# Side-chain changes in a nanobody designed against a mycobacterial DUF3060 protein

The target, a DUF3060 domain-containing protein from Mycobacteriaceae, or possibly one domain of it, has the sequence: MVTAPAAHAIYGDTHIVGQGIRQTVDCNDATLYVLGSQNIINVVGSCWAITVQGSSNTIIADTVVNDITVYGIDQTVFFHNGEPALIDRGRELGMANRLQRVPA

The starting binder, a 119-residue nanobody, has the sequence: QVQLQESGGGLVQAGGSLRLSCAASGITSSDYIMAWYRQTPGKQRERIAIIANENVTYYVDSVKGRFTISRDDAKNTMYLQMNSLIPEDTAVYYCNLVILGPEDVDDFWGRGTQVTVSS

The site lies mainly on the target's strands. The binder's CDR3 loop lies against target R22, Q23, T24, I40 and N42, while CDR1 and CDR3 both reach I60. CDR2 covers target F78, R98 and V102, and the binder's framework residue R47 hydrogen-bonds to target T58 and T76. Numbering is sequential along each chain rather than by an antibody convention.

All structures and binding outcomes here are computed predictions, not measurements. Each round alters the reference, meaning the best design so far, and is compared with it. Changes always name binder residues.

## Round 1: P102A and D107Y

In CDR3, P102 grazes target T24, and D107 packs against target R22 in a salt bridge. Predicted binding after P102A and D107Y is far worse than that of the reference. The variant has no reliable pose. Losing the salt bridge is a plausible cause, but the proline is removed too.

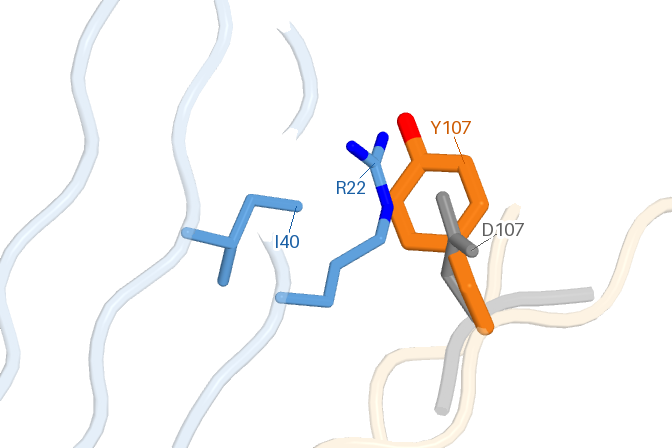
D107Y near target R22 and I40, with the old side chain gray, the new one orange and target residues blue. The close-ups each come from a single predicted structure, whose polar contacts are dashed; the text counts only contacts that most of the models share.

## Round 2: E103D and D107T

E103D shortens a CDR3 acid that only brushes target T24, while D107T removes the charge paired with target R22. Together they may render the binder far less potent, according to the prediction. Again the binder cannot be placed with confidence. Suspicion falls on position 107, common to this round and the last, though it is not isolated.

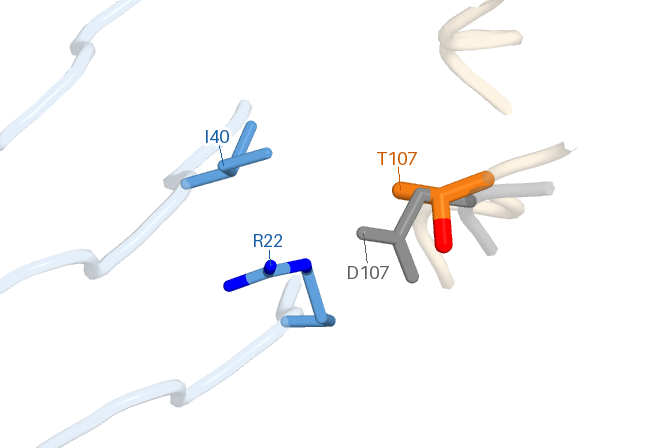
D107T near target R22 and I40.

## Round 3: Y58R and P102A

Y58R replaces a CDR2 ring resting on target R98, and P102A replaces the proline beside target T24. In this variant, modelled recognition is poorer than in the reference.

R58 still packs on target R98, and adds a salt bridge to D74 and hydrogen bonds to T76 and the A96 backbone. A102 still grazes T24, and binder V56 gains target Q100. However, binder R47 loses its bond to T76, so the new arginine may compete with an existing interaction.

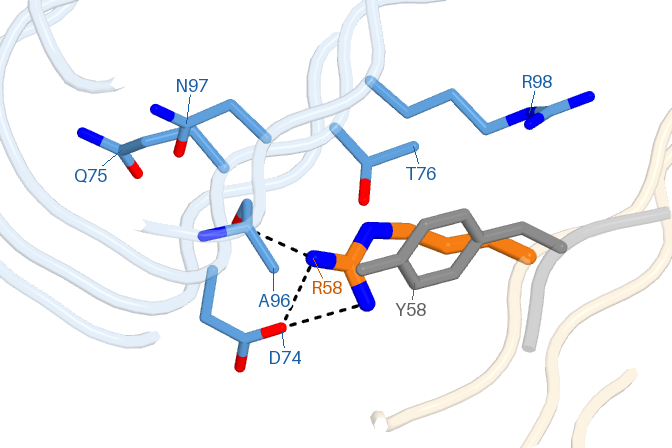
Y58R among target D74, T76, A96 and R98.

## Round 4: Y58V and G101F

Y58V puts a small hydrophobic residue in place of the ring on target R98. G101F enlarges a CDR3 residue whose backbone hydrogen-bonds to target T24 and N42. Modelling suggests that the binder gains affinity, and this variant becomes the reference.

V58 packs on target F78 as well as R98, and F101 keeps the backbone bonds, although binder V105 loses target I40. Better nonpolar packing at 58 or a less flexible backbone at 101 could be responsible.

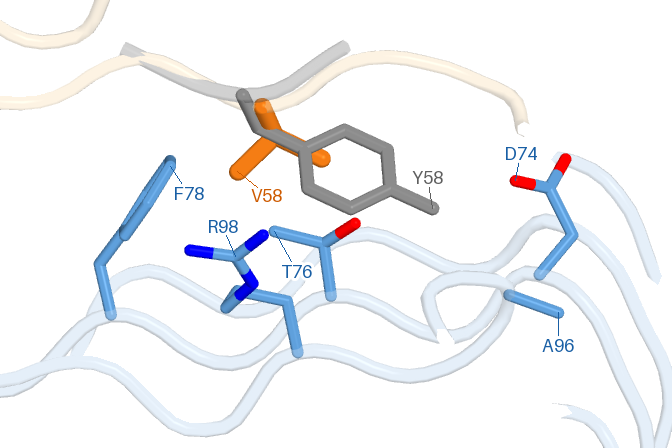
Y58V beside target T76, F78 and R98.

## Round 5: E103I

E103I makes the acid at the edge of target T24 hydrophobic. The variant's predicted affinity comes out behind that of the reference. I103 remains peripheral, and binder K64 is no longer near the like charge of target R98, which ought to help. The contacts do not explain the decline.

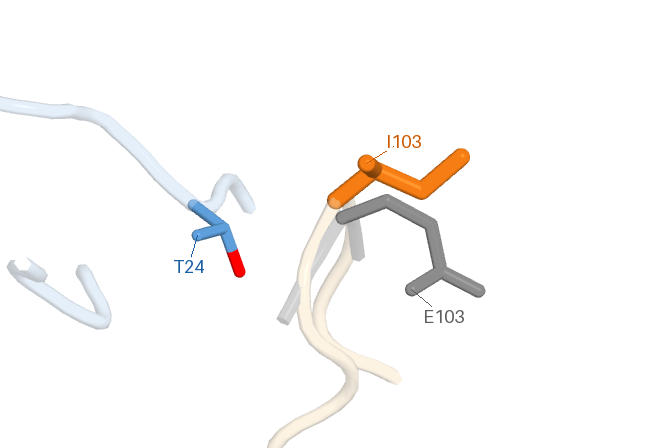
E103I near target T24.

## Round 6: V58L and Y59S

V58L lengthens the side chain on target F78 and R98, while Y59S shrinks a CDR2 neighbour with no stable target contact. Computed binding after these changes is better than that of the reference, and both are carried forward.

L58 keeps the same partners, and S59 just reaches target R98. Leucine may fit more fully between the phenyl ring and the arginine's aliphatic stem, but its contribution cannot be separated from the serine's.

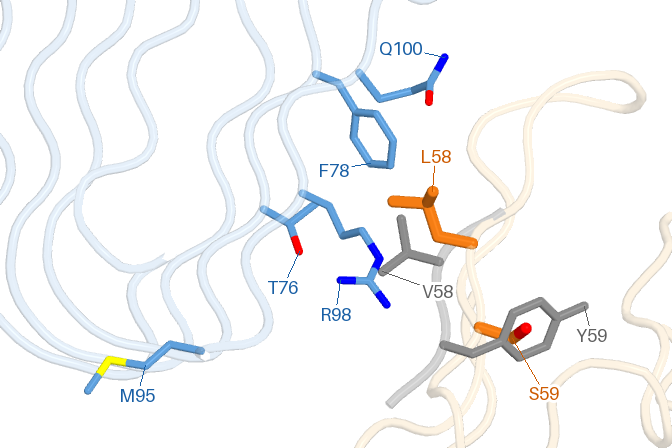
V58L and Y59S near target F78, R98 and Q100.

## Round 7: F101G and P102R

F101G restores glycine where the backbone binds target T24 and N42, and P102R replaces the proline skimming T24. The pair is predicted to render the binder far less potent than the reference.

These local contacts survive, yet binder I33 loses target I60 and binder A52 loses target V102, which it touches in the reference. A more flexible CDR3 may unsettle the wider interface.

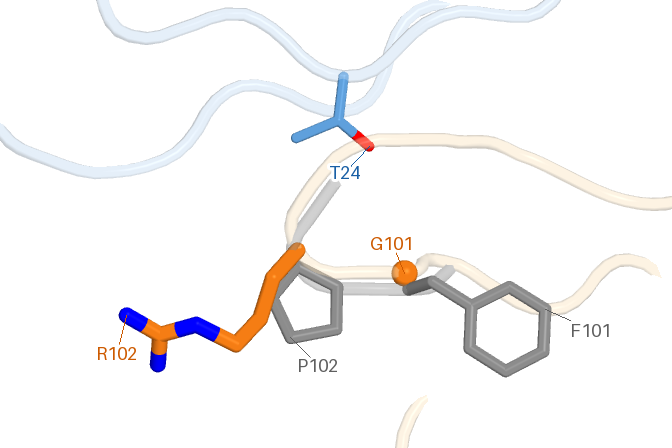
F101G and P102R near target T24.

## Round 8: P102V

P102V alone replaces the proline, whose only contact is a slight one with target T24. Predicted recognition is far poorer than in the reference, and no dependable pose emerges. Proline restricts backbone rotation, so its value probably lies in shaping CDR3. It is not essential for a pose, however, since the alanine variant in round 3 retains one.

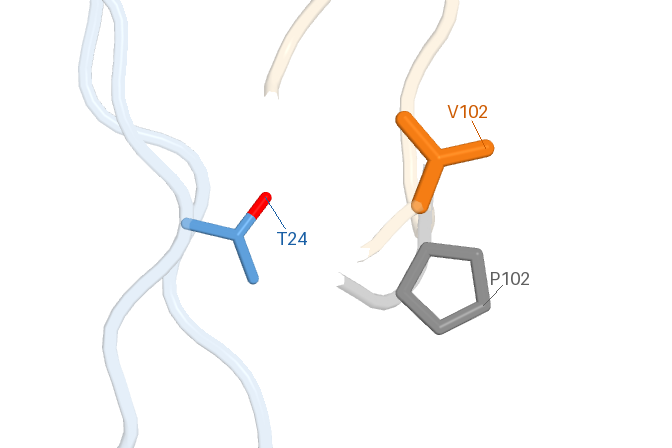
P102V near target T24.

## Round 9: L58K

L58K puts a positive charge on the residue packed against target F78 and R98. Modelling suggests a large loss of affinity.

K58 forms a salt bridge with target D74, hydrogen-bonds to T76 and the D74 and A96 backbones, and packs on T76 and R98, but leaves F78. The pose shifts: binder V56 gains target F78 and binder T57 bonds to target R98 through its backbone, while binder I50 and A52 lose target F78 and V102, respectively. The polar gains apparently fail to repay the disturbed hydrophobic packing.

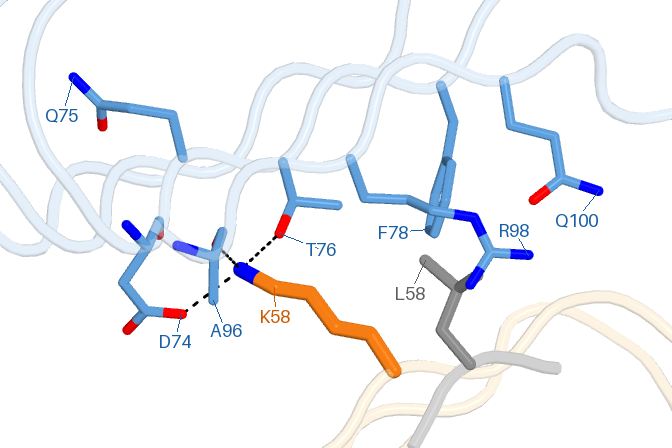
L58K among target D74, T76, F78, A96 and R98.

## Round 10: F101L and V105L

F101L alters the residue backbone-bonded to target T24 and N42. V105L lengthens a CDR3 side chain that, in this reference, packs on target R22, Q23, I40 and N42. Expected affinity comes out far behind.

L101 keeps its backbone bonds, but L105 loses target N42 and binder V98 loses target I40. Leucine may fit poorly in the space valine occupies, though losing the phenyl ring could also matter.

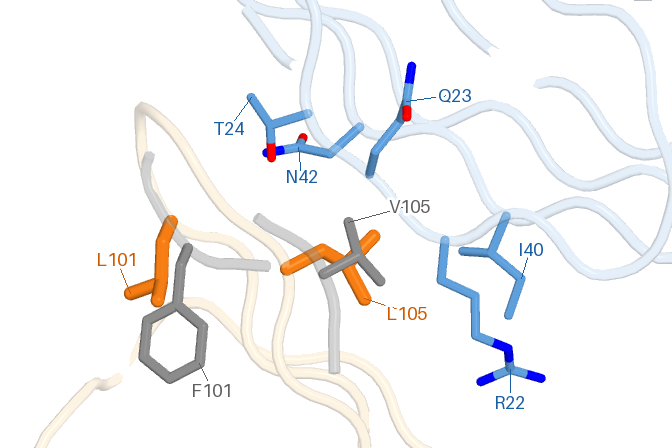
V105L and F101L with target R22, Q23, T24, I40 and N42.

## Round 11: D104K

D104K reverses the charge of a CDR3 residue whose backbone hydrogen-bonds to target T24. Predicted binding is on par with that of the reference, which stays unchanged. K104 makes the same bond, and a main-chain interaction plausibly depends little on side-chain charge.

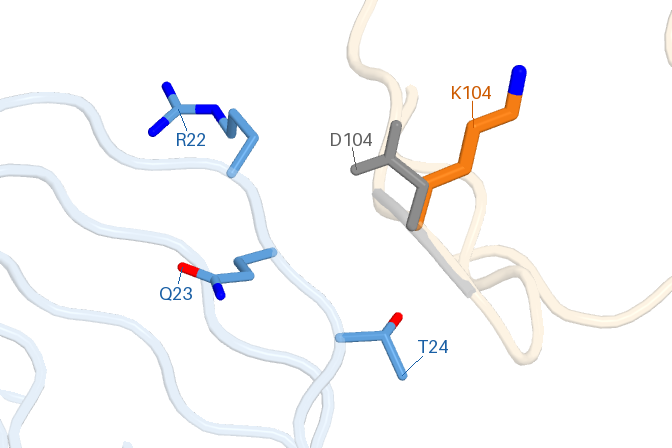
D104K beside target R22, Q23 and T24.

## Round 12: F101I

F101I places a beta-branched side chain where the backbone binds target T24 and N42. In the model, this renders the binder far less potent than the reference. I101 holds T24 but loses N42. Since glycine, leucine and phenylalanine all preserve that bond, branching next to the backbone may distort the loop.

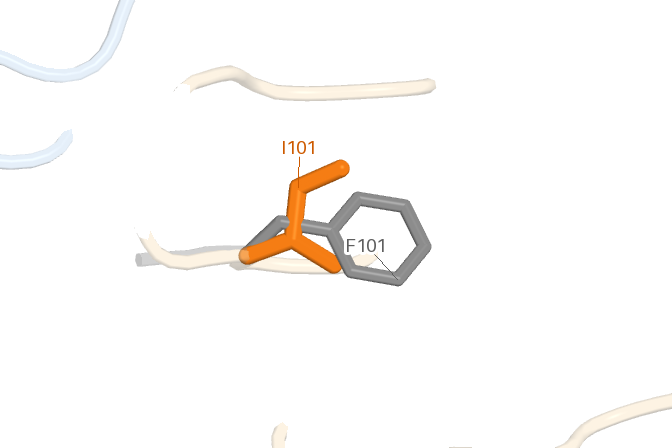
F101I, with no target residue near enough to be drawn.

## Round 13: E103V

E103V substitutes a small hydrophobic residue for the acid brushing target T24. Computed recognition is poorer than in the reference. V103 makes the same marginal contact. As with isoleucine, a branched, nonpolar side chain may suit this probably exposed loop position less well than glutamate.

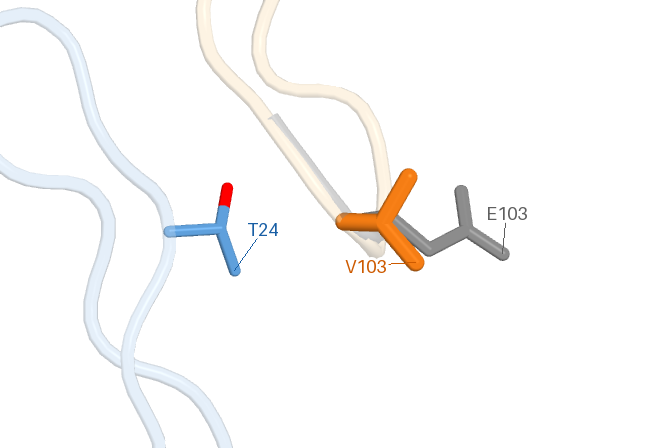
E103V near target T24.

## Round 14: A52I

A52I enlarges a CDR2 residue that packs on target F78 and V102. Modelling suggests that the binder loses much of its affinity. I52 touches the same residues, so no missing contact explains the result. The space may be too tight for its branched side chain.

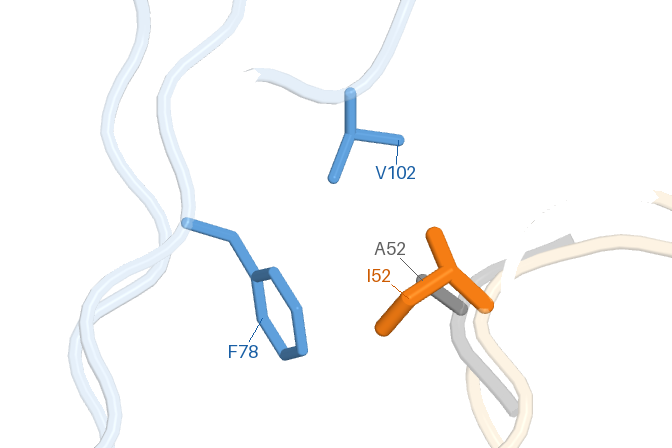
A52I beside target F78 and V102.

## Round 15: V56G and P102I

V56G removes a CDR2 side chain lying on target Q100 and V102, while P102I replaces the proline grazing target T24. Predicted affinity comes out behind that of the reference.

G56 hardly reaches its former partners. I102 packs on target V44, and binder N53 gains a hydrogen bond to the backbone of target P103. These additions may only partly offset the lost valine packing and proline rigidity.

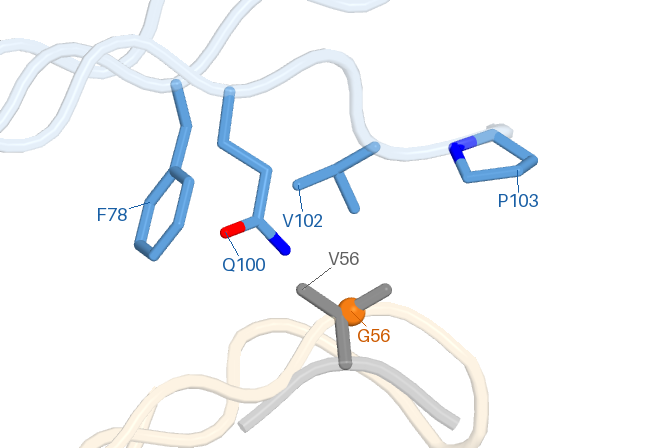
V56G near target F78, Q100, V102 and P103.

## Round 16: V56D

V56D introduces an acid where valine packs on target Q100 and V102. Modelled binding after this change is far worse than that of the reference. D56 keeps V102 but loses Q100. A carboxylate against a hydrophobic side chain, with no salt bridge to compensate, probably pays for shedding water.

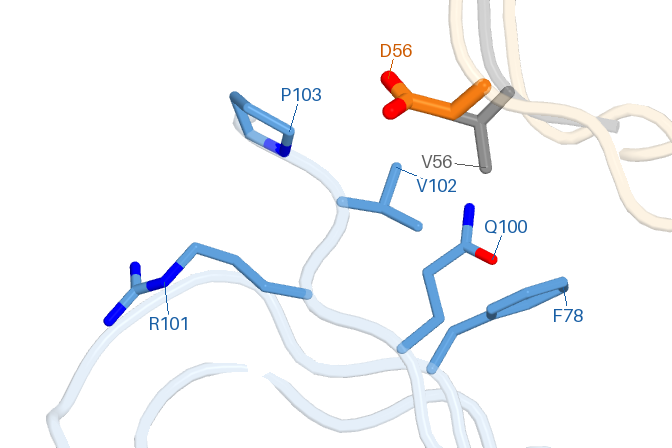
V56D near target F78, Q100, R101 and V102.

## Round 17: I33L and D107Y

I33L reshapes the CDR1 residue on target I60, and D107Y removes the acid paired with target R22. The changes are expected to render the binder far less potent than the reference. No convincing pose is found, as with every variant lacking D107. The effect of I33L itself remains unknown.

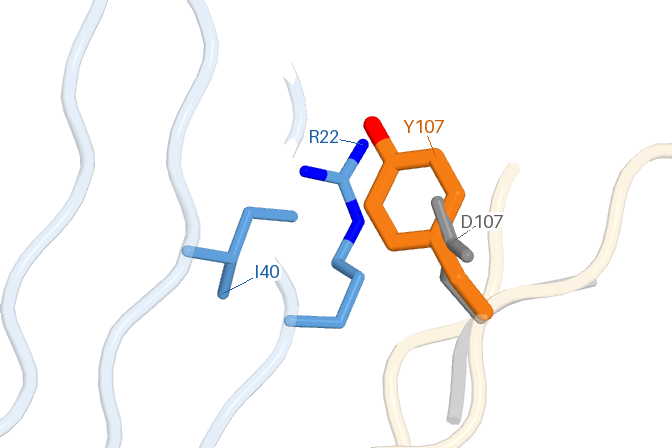
D107Y near target R22 and I40, with the variant overlaid on the earlier design's pose.

## Round 18: A52P

A52P puts a compact ring in place of the alanine on target F78 and V102. Predicted recognition is improved over the reference, and the change is kept. P52 has the same partners. Proline may stiffen CDR2 and add nonpolar surface without the reach of isoleucine.

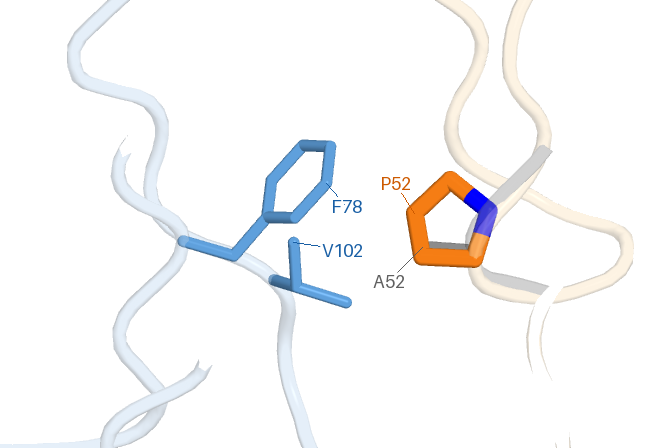
A52P beside target F78 and V102.

## The resulting design and what the target favors

The best design overall comes from round 18 and carries A52P, Y58L, Y59S and G101F. Its interface is modelled with confidence, and its predicted binding is far better than that of the starting nanobody.

Its sequence is: QVQLQESGGGLVQAGGSLRLSCAASGITSSDYIMAWYRQTPGKQRERIAIIPNENVTLSVDSVKGRFTISRDDAKNTMYLQMNSLIPEDTAVYYCNLVILFPEDVDDFWGRGTQVTVSS

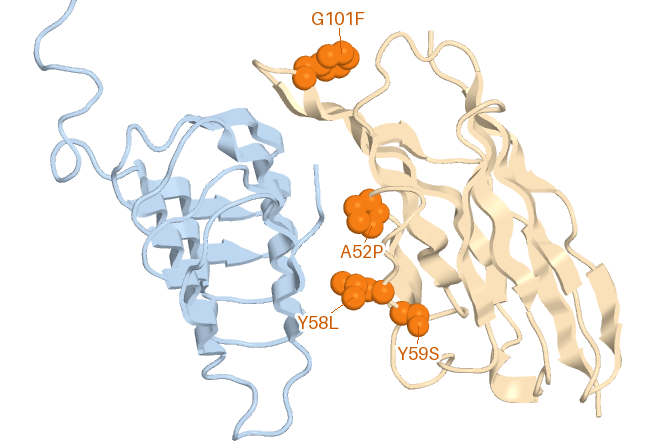
The final complex, with the target pale blue, the binder pale orange and side chains that differ from the start as orange spheres.

Around target F78, R98, Q100 and V102, the predictions favor closely fitted nonpolar residues in CDR2: proline at 52, valine at 56 and leucine at 58, alongside I50. The backbone of binder S59 also bonds to target R98 in the final model. Isoleucine at 52, aspartate at 56 and lysine at 58 are each disfavored, the last despite its new salt bridge.

In CDR3, the predictions favor an acid at 107 facing target R22 and valine at 105, although neither position is tested alone. Binder positions 101 and 104 bond to the target through their backbones, and 104 accepts either aspartate or lysine. Binder I33, R47, V98 and L100 complete the interface, with their preferences unresolved. The loop fares best with phenylalanine at 101, proline at 102 and glutamate at 103, and the models argue against beta-branched hydrophobic residues at those positions, even though the side chains there scarcely touch the target.